The target is a RimI-like enzyme from Nocardia, annotated as a ribosomal protein S18 acetylase.

Target sequence: MASSPEARVLAAAFADDPLMAHIWPRSGRRHRVLADFWETRIEARRRRGIVDISRDGEDVVAVALWEPPNVVAPLVEPVTLLRTLGTAVPRAVRAIRLIDAARPETPHLYLGAVGTLPEYQGRGFATVLIRRRLAEFRTDGFLVSNTAGTVPFYEGLGFRRDGEITIGHGPTVFPMSYRPPTASGAEPDAQ

The binder is a 64-residue minibinder with two helices joined by a loop.

Starting binder sequence: LSSAGKRRENARKARKTARATRAVGKEILARAANDEDSYNDGLTDEQWMASVDEFAEIPRKLIF

Here is the predicted structure of the unmutated complex.
Amino acid sequence: MASSPEARVLAAAFADDPLMAHIWPRSGRRHRVLADFWETRIEARRRRGIVDISRDGEDVVAVALWEPPNVVAPLVEPVTLLRTLGTAVPRAVRAIRLIDAARPETPHLYLGAVGTLPEYQGRGFATVLIRRRLAEFRTDGFLVSNTAGTVPFYEGLGFRRDGEITIGHGPTVFPMSYRPPTASGAEPDAQ
Amino acid sequence: LSSAGKRRENARKARKTARATRAVGKEILARAANDEDSYNDGLTDEQWMASVDEFAEIPRKLIF
Repeated sequence: MASSPEARVLAAAFADDPLMAHIWPRSGRRHRVLADFWETRIEARRRRGIVDISRDGEDVVAVALWEPPNVVAPLVEPVTLLRTLGTAVPRAVRAIRLIDAARPETPHLYLGAVGTLPEYQGRGFATVLIRRRLAEFRTDGFLVSNTAGTVPFYEGLGFRRDGEITIGHGPTVFPMSYRPPTASGAEPDAQ
Repeated sequence: LSSAGKRRENARKARKTARATRAVGKEILARAANDEDSYNDGLTDEQWMASVDEFAEIPRKLIF
């Protein structure tokens, strides 16, 4: 089944992501299933949430998946998702529960995923998407960074680490929180 | 639909989804027995299927 451009962007961006590699350790399997996996996550946010894209010309080059405060995206295509996970179901379920347990119980803007095509990374495409929604909602925000290497990127956007979560015998991931600037904040939506 | 009607419809959909996901889980286990690429983290088939049951029970509020 043909994947959307958005799903192909996230599949490429997450191809070697440590959490994805924990769920699907064999890279051949992982690379074959990621677009289908991301399509289900994208469709969930199309139904209840926000799907943001950046383009370069006609090409989709970055995607962000959001849930506004008090919005929870549905589980869509559960049979497809289950087949995509395959024998990895226990690892995926554990990761979901640990990450969900780290989410604040108070209202927050949730960044479920963001990814930029590898050849477009470092050029501000994801930054623009994230800054725009943070400025629009002016609420607390939350995300989980799947690597230590991407923590500085989110810190530059105003997120702070809340701690660490070790996913079984797999990777450590980093819950991060955003608090909107006060009225005296310098540039909430500059650039 | 009324609030009561919406709740009844949602319960029916959840039961249908649980049956479908459990059926697919059994297919996955059956195929895994002949697949060199599969691994089960040391779980018995019963323990593995419990994860499928948990997957089917993940409420929409808990899914990222």

The site centres on the target's stretch from V72 to R97. Its helices offer the nonpolar side chains of P78, V79, L81, L82, L85, V89, P90, V93 and I96, interspersed with R83, R91 and R97, while its loops contribute P74, L75, G86 and T87. Target P25, R26, R29, R32 and R48 also belong to the site. All structures and binding effects described here, however plausible, are computed rather than measured.

## Variant 1: W48->F + I63->N

In the starting design, W48 of the binder's second helix lies against target T87, V89 and P90 and hydrogen-bonds to the T87 backbone. Binder I63, at the end of that helix, only grazes target R41. W48->F + I63->N leaves the predicted hold on the target tighter than at the start, and the pair becomes the working design.

F48 keeps the same neighbours without the hydrogen bond, and N63 meets target Y110, bonding to it through its own backbone. Binder I58 loses target I96, and binder F64 loses its backbone bond to target R45. The smaller ring seems sufficient at position 48, but neither mutation can be credited alone.

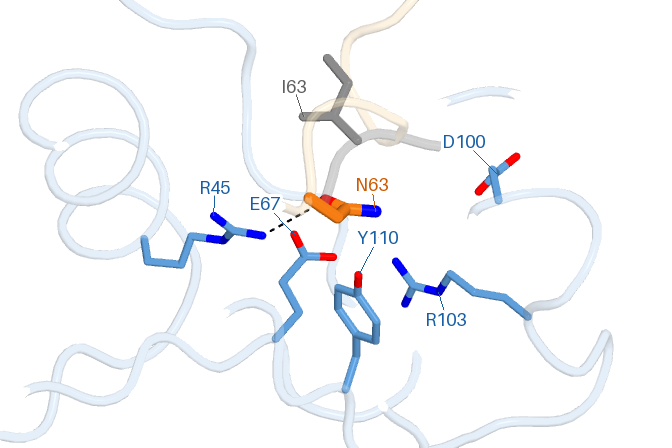
I63->N near target R45, E67, D100, R103 and Y110, with the old binder overlaid on the new pose, the old side chain gray, the new one orange and target residues blue. In every panel, a dashed line is a polar contact in that particular model; only those that persist from model to model count as bonds in the text.

## Variant 2: T21->L

T21, in the binder's first helix, touches target L82. Were the binder to take on T21->L, the expected result would be an improvement in binding, so the mutation is carried forward.

L21 reaches target P78 and V79 as well as L82. A longer, wholly nonpolar side chain probably covers this hydrophobic patch better than threonine does.

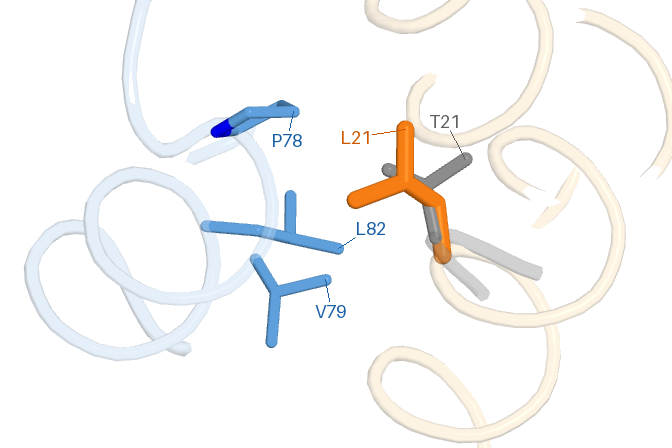
T21->L beside target P78, V79 and L82.

## Variant 3: L21->Q

Glutamine replaces the binder leucine that spans target P78, V79 and L82. The modelled grip of the L21->Q variant loosens, and the working design keeps L21.

Q21 still touches P78 and L82 but misses V79, and some contacts shift elsewhere. Glutamine has ample length, so the likely problem is a polar amide on a nonpolar surface.

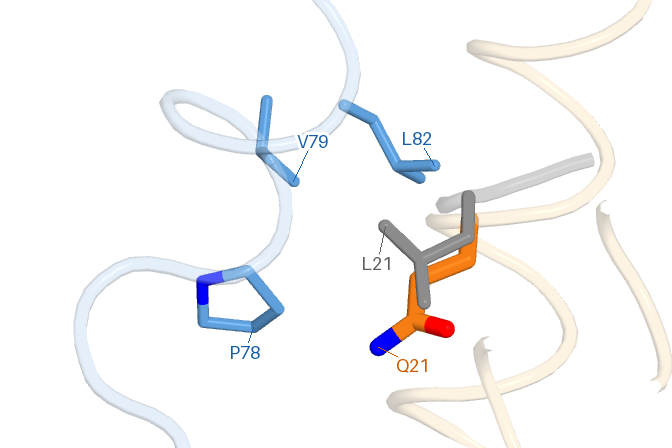
L21->Q beside target P78, V79 and L82.

## Variant 4: F48->Q

Binder F48 rests on target T87, V89 and P90. As far as predicted binding goes, F48->Q is strongly detrimental, and F48 stays.

Of those neighbours, Q48 retains only P90, and binder F55 loses target V93. A flat aromatic ring stacks well against proline, and a flexible amide presumably cannot replace that broad face.

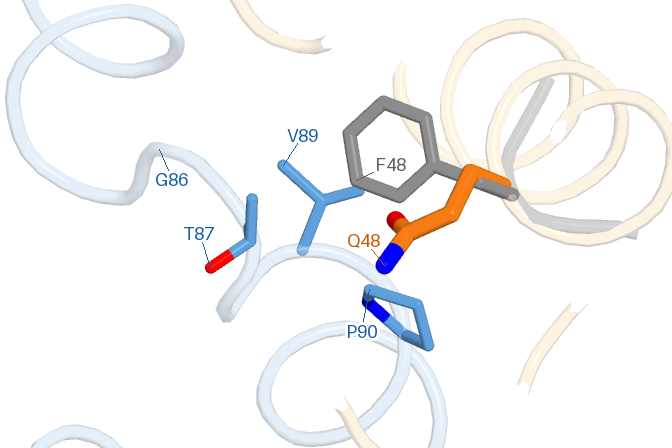
F48->Q with target G86, T87, V89 and P90.

## Variant 5: V24->I + F48->I

Binder V24, in the first helix, contacts target L82 and R83, while F48 covers target T87, V89 and P90. V24->I + F48->I leaves the computed hold looser than that of the working design, and neither mutation is kept.

I24 adds target V79, but I48 merely brushes V89 and P90, and the binder loop's contacts shift. Loss of the ring is a plausible cause, in line with F48->Q, although the effect of I24 is not isolated.

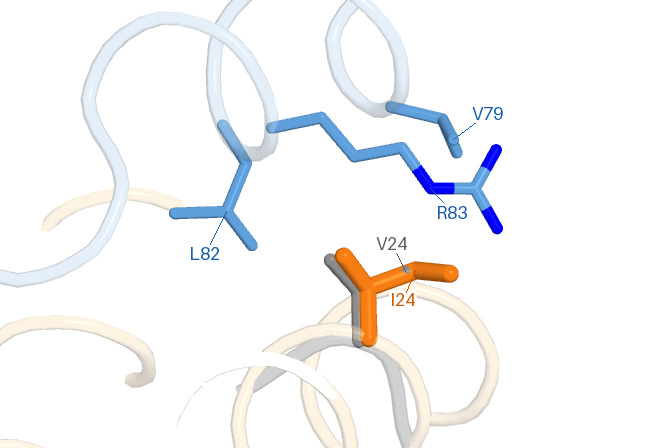
V24->I with target V79, L82 and R83.

## Variant 6: S38->W

S38, in the binder loop, makes only glancing contact with target T87. Were the binder to adopt S38->W, the prediction would be essentially no change in binding. S38 stays.

W38 does settle against T87, while binder R60 gains target V72 and approaches the like-charged target R103. The added bulk in the loop may simply bury too little surface to matter.

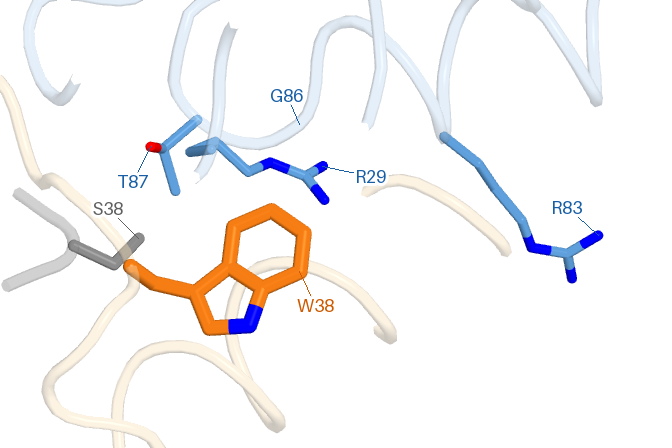
S38->W near target R29, R83, G86 and T87.

## Variant 7: F48->Y

This mutation adds a hydroxyl to the binder ring that sits on target T87, V89 and P90. The predicted grip of the F48->Y variant neither tightens nor loosens appreciably, so F48 remains.

Y48 preserves those contacts and also meets target G86, hydrogen-bonding to its backbone. The ring appears to be what counts, with the new bond perhaps only repaying the cost of taking the hydroxyl out of water.

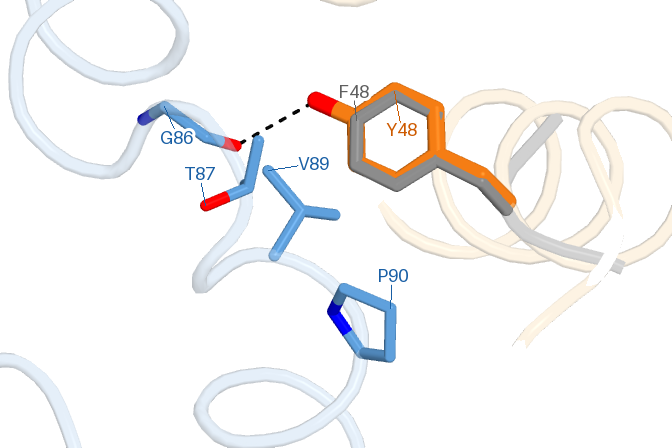
F48->Y with target G86, T87, V89 and P90.

## Variant 8: F64->L

The binder's last residue, F64, touches target L19, M20, I23, F37, I96 and I99, and its backbone bonds to target R41. For modelled binding, F64->L is about neutral, and it is not adopted.

L64 keeps only M20 and F37. Shedding so much contact at no clear cost suggests that the placement of this terminal residue contributes little.

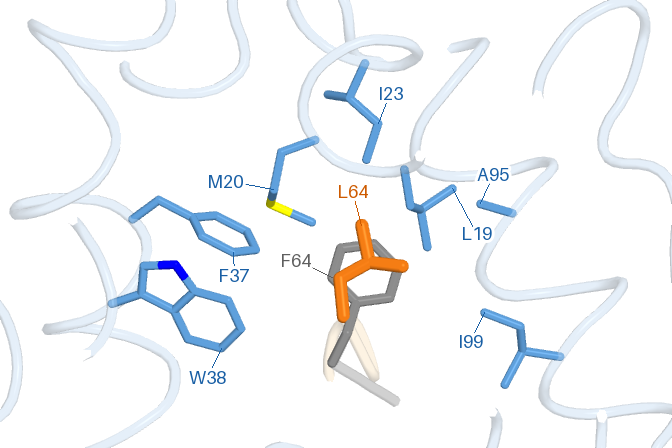
F64->L among target L19, M20, I23, F37, W38, A95 and I99.

## Variant 9: G25->I + N63->F

Binder G25, in the first helix, lies just within reach of target L82. Binder N63 touches target I99 and Y110, with a backbone bond to the latter. G25->I + N63->F leaves the predicted hold far looser than the working design's, and both are dropped.

The binder cannot be placed reliably on the target, so contacts offer no explanation. Isoleucine might crowd the space that glycine leaves near L82, or phenylalanine might disturb the helix end.

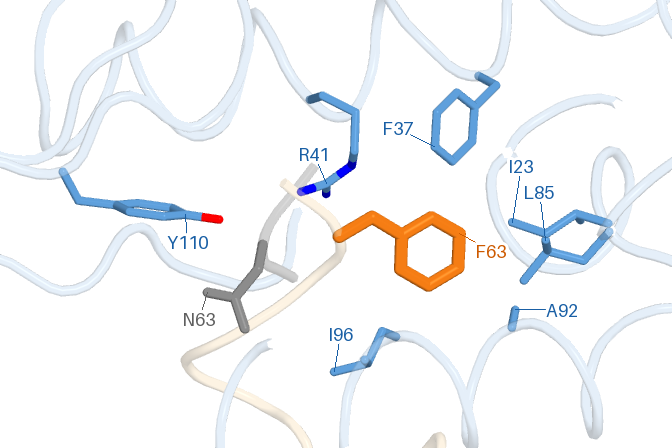
N63->F with target I23, F37, R41, L85, A92, I96 and Y110.

## Variant 10: L62->R

L62, late in the binder's second helix, contacts target R41 and I96, and its backbone bonds to target R45. With L62->R, the expected result is no real change in binding, and L62 is retained.

R62 forms a salt bridge with target D100 but also lies against target R103. The attraction and the repulsion may roughly cancel.

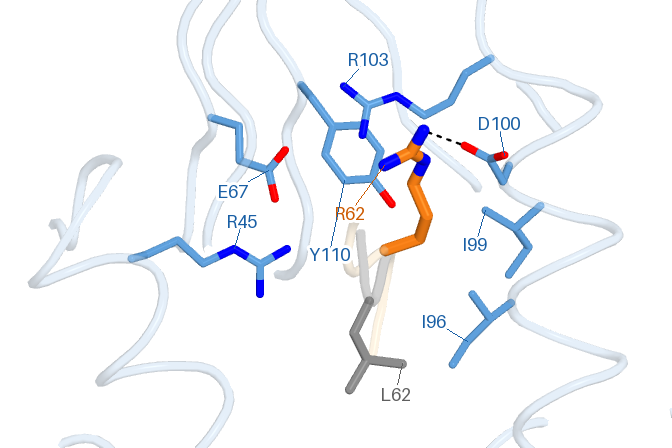
L62->R near target R45, E67, I96, I99, D100, R103 and Y110.

## Variant 11: E54->D

Binder E54, in the second helix, touches target V93 and pairs with target R97. The computed grip of the E54->D variant stays much the same, and the working design keeps E54.

The shorter D54 holds the salt bridge but no longer reaches V93, which suggests that this bit of packing is dispensable.

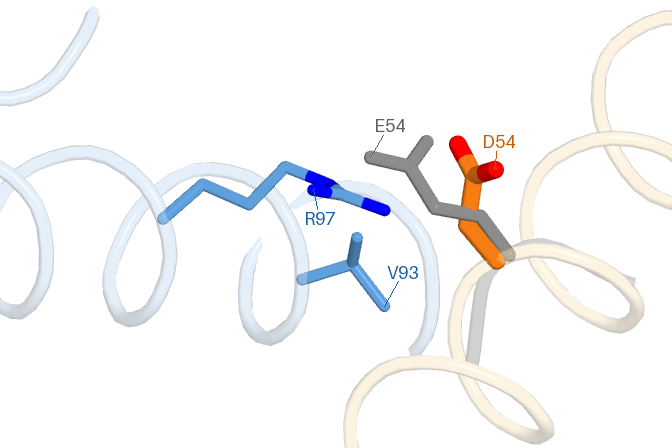
E54->D beside target V93 and R97.

## Variant 12: I58->Y

In the working design, I58 of the second helix leans on target I96. As far as binding the target goes, I58->Y is predicted to be roughly neutral, and I58 stays.

Y58 only skims target R97. Binder F55 loses target V93, while the backbone of binder L62 gains a bond to target R41. Close packing at position 58 does not appear essential.

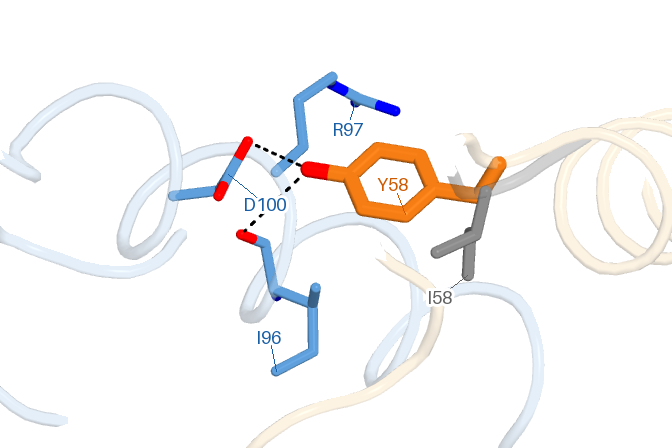
I58->Y near target I96, R97 and D100.

## Variant 13: S51->A

Binder S51 sits against target P90, a helical turn from binder F48. S51->A leaves the modelled hold about as it was and is not carried forward.

A51 touches P90 too. The hydroxyl seems unnecessary, with either small side chain fitting the space.

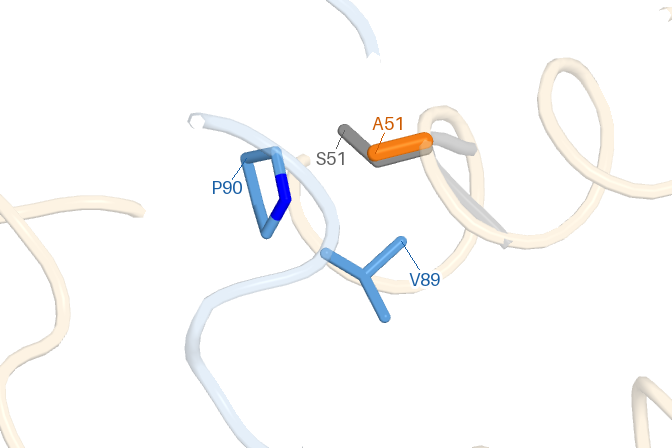
S51->A beside target V89 and P90.

## Variant 14: P59->Y

P59, within the binder's second helix, has only marginal contact with target V72. Were the binder to take on P59->Y, the predicted result would be an improvement in binding. The mutation joins the working design.

Y59 lies on target L75 and P78. Its neighbours rearrange: binder I58 gains target V93, binder L62 trades target I96 for P74, and binder F64 leaves target L19 and M20. The gain may come from the ring covering nonpolar surface, from relieving the helix of a proline, or from both.

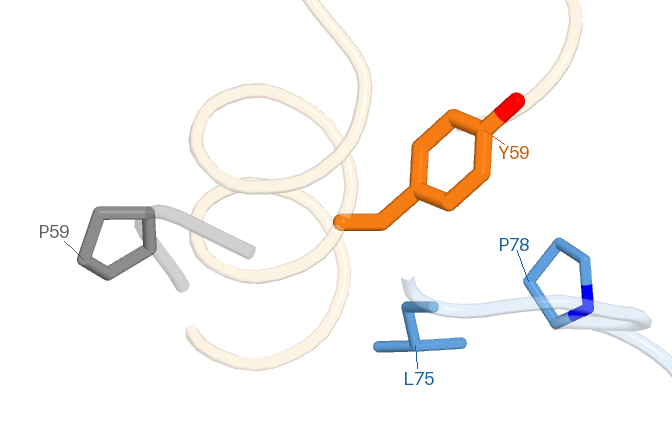
P59->Y beside target L75 and P78, with the old binder overlaid on the new pose.

## Variant 15: E54->D

With Y59 in place, binder E54 touches target V93 but has no salt bridge to target R97. The expected grip of this E54->D variant neither tightens nor loosens noticeably, so E54 stays.

D54 contacts R97 and forms the salt bridge. An exposed charge pair probably gains little over contact with water.

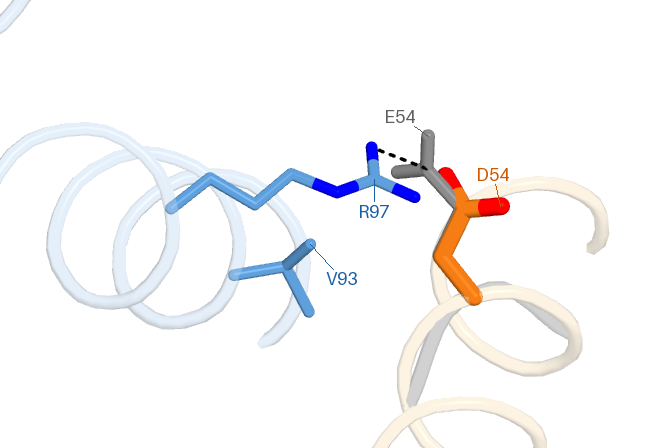
E54->D with target V93 and R97.

## The resulting design

The best design overall carries T21->L + W48->F + P59->Y + I63->N. It is predicted to bind far better than the start, and its interface is modelled with confidence. In this model, binder N63 has left target Y110 to touch target P74 and hydrogen-bond to the L75 backbone.

Final binder sequence: LSSAGKRRENARKARKTARALRAVGKEILARAANDEDSYNDGLTDEQFMASVDEFAEIYRKLNF

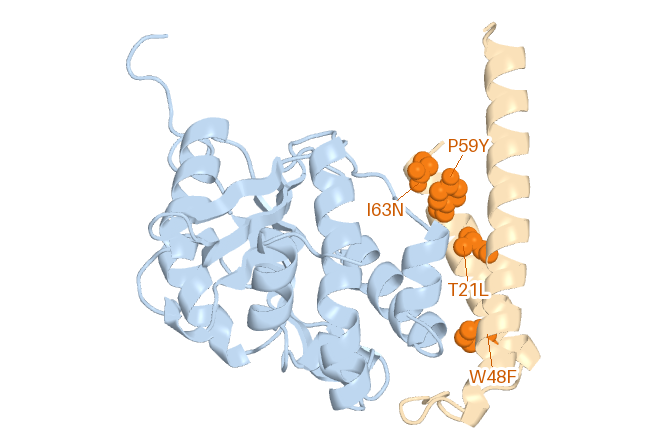
The whole final complex, with the target pale blue, the binder pale orange and the side chains that differ from the start as orange spheres.

## What the target wants from a binder

The predictions favor nonpolar coverage of the target from L75 to V93. On the binder, that means leucine at 21 over target P78, V79 and L82, and an aromatic ring at 48, phenylalanine or tyrosine alike, against target T87, V89 and P90. At binder position 59, they prefer tyrosine, which reaches target L75 and P78, to proline. Serine and alanine serve equally at binder position 51.

Binder F55 lies across the hydrophobic surface, and binder E27 and D41 pair with target R83 and R91, although no variant tests these positions.

The predictions argue against glutamine at binder position 21 and especially at 48, and against the combinations V24->I + F48->I and G25->I + N63->F. Extra bulk at 38 and new salt bridges from 54 or 62 bring no clear computed benefit.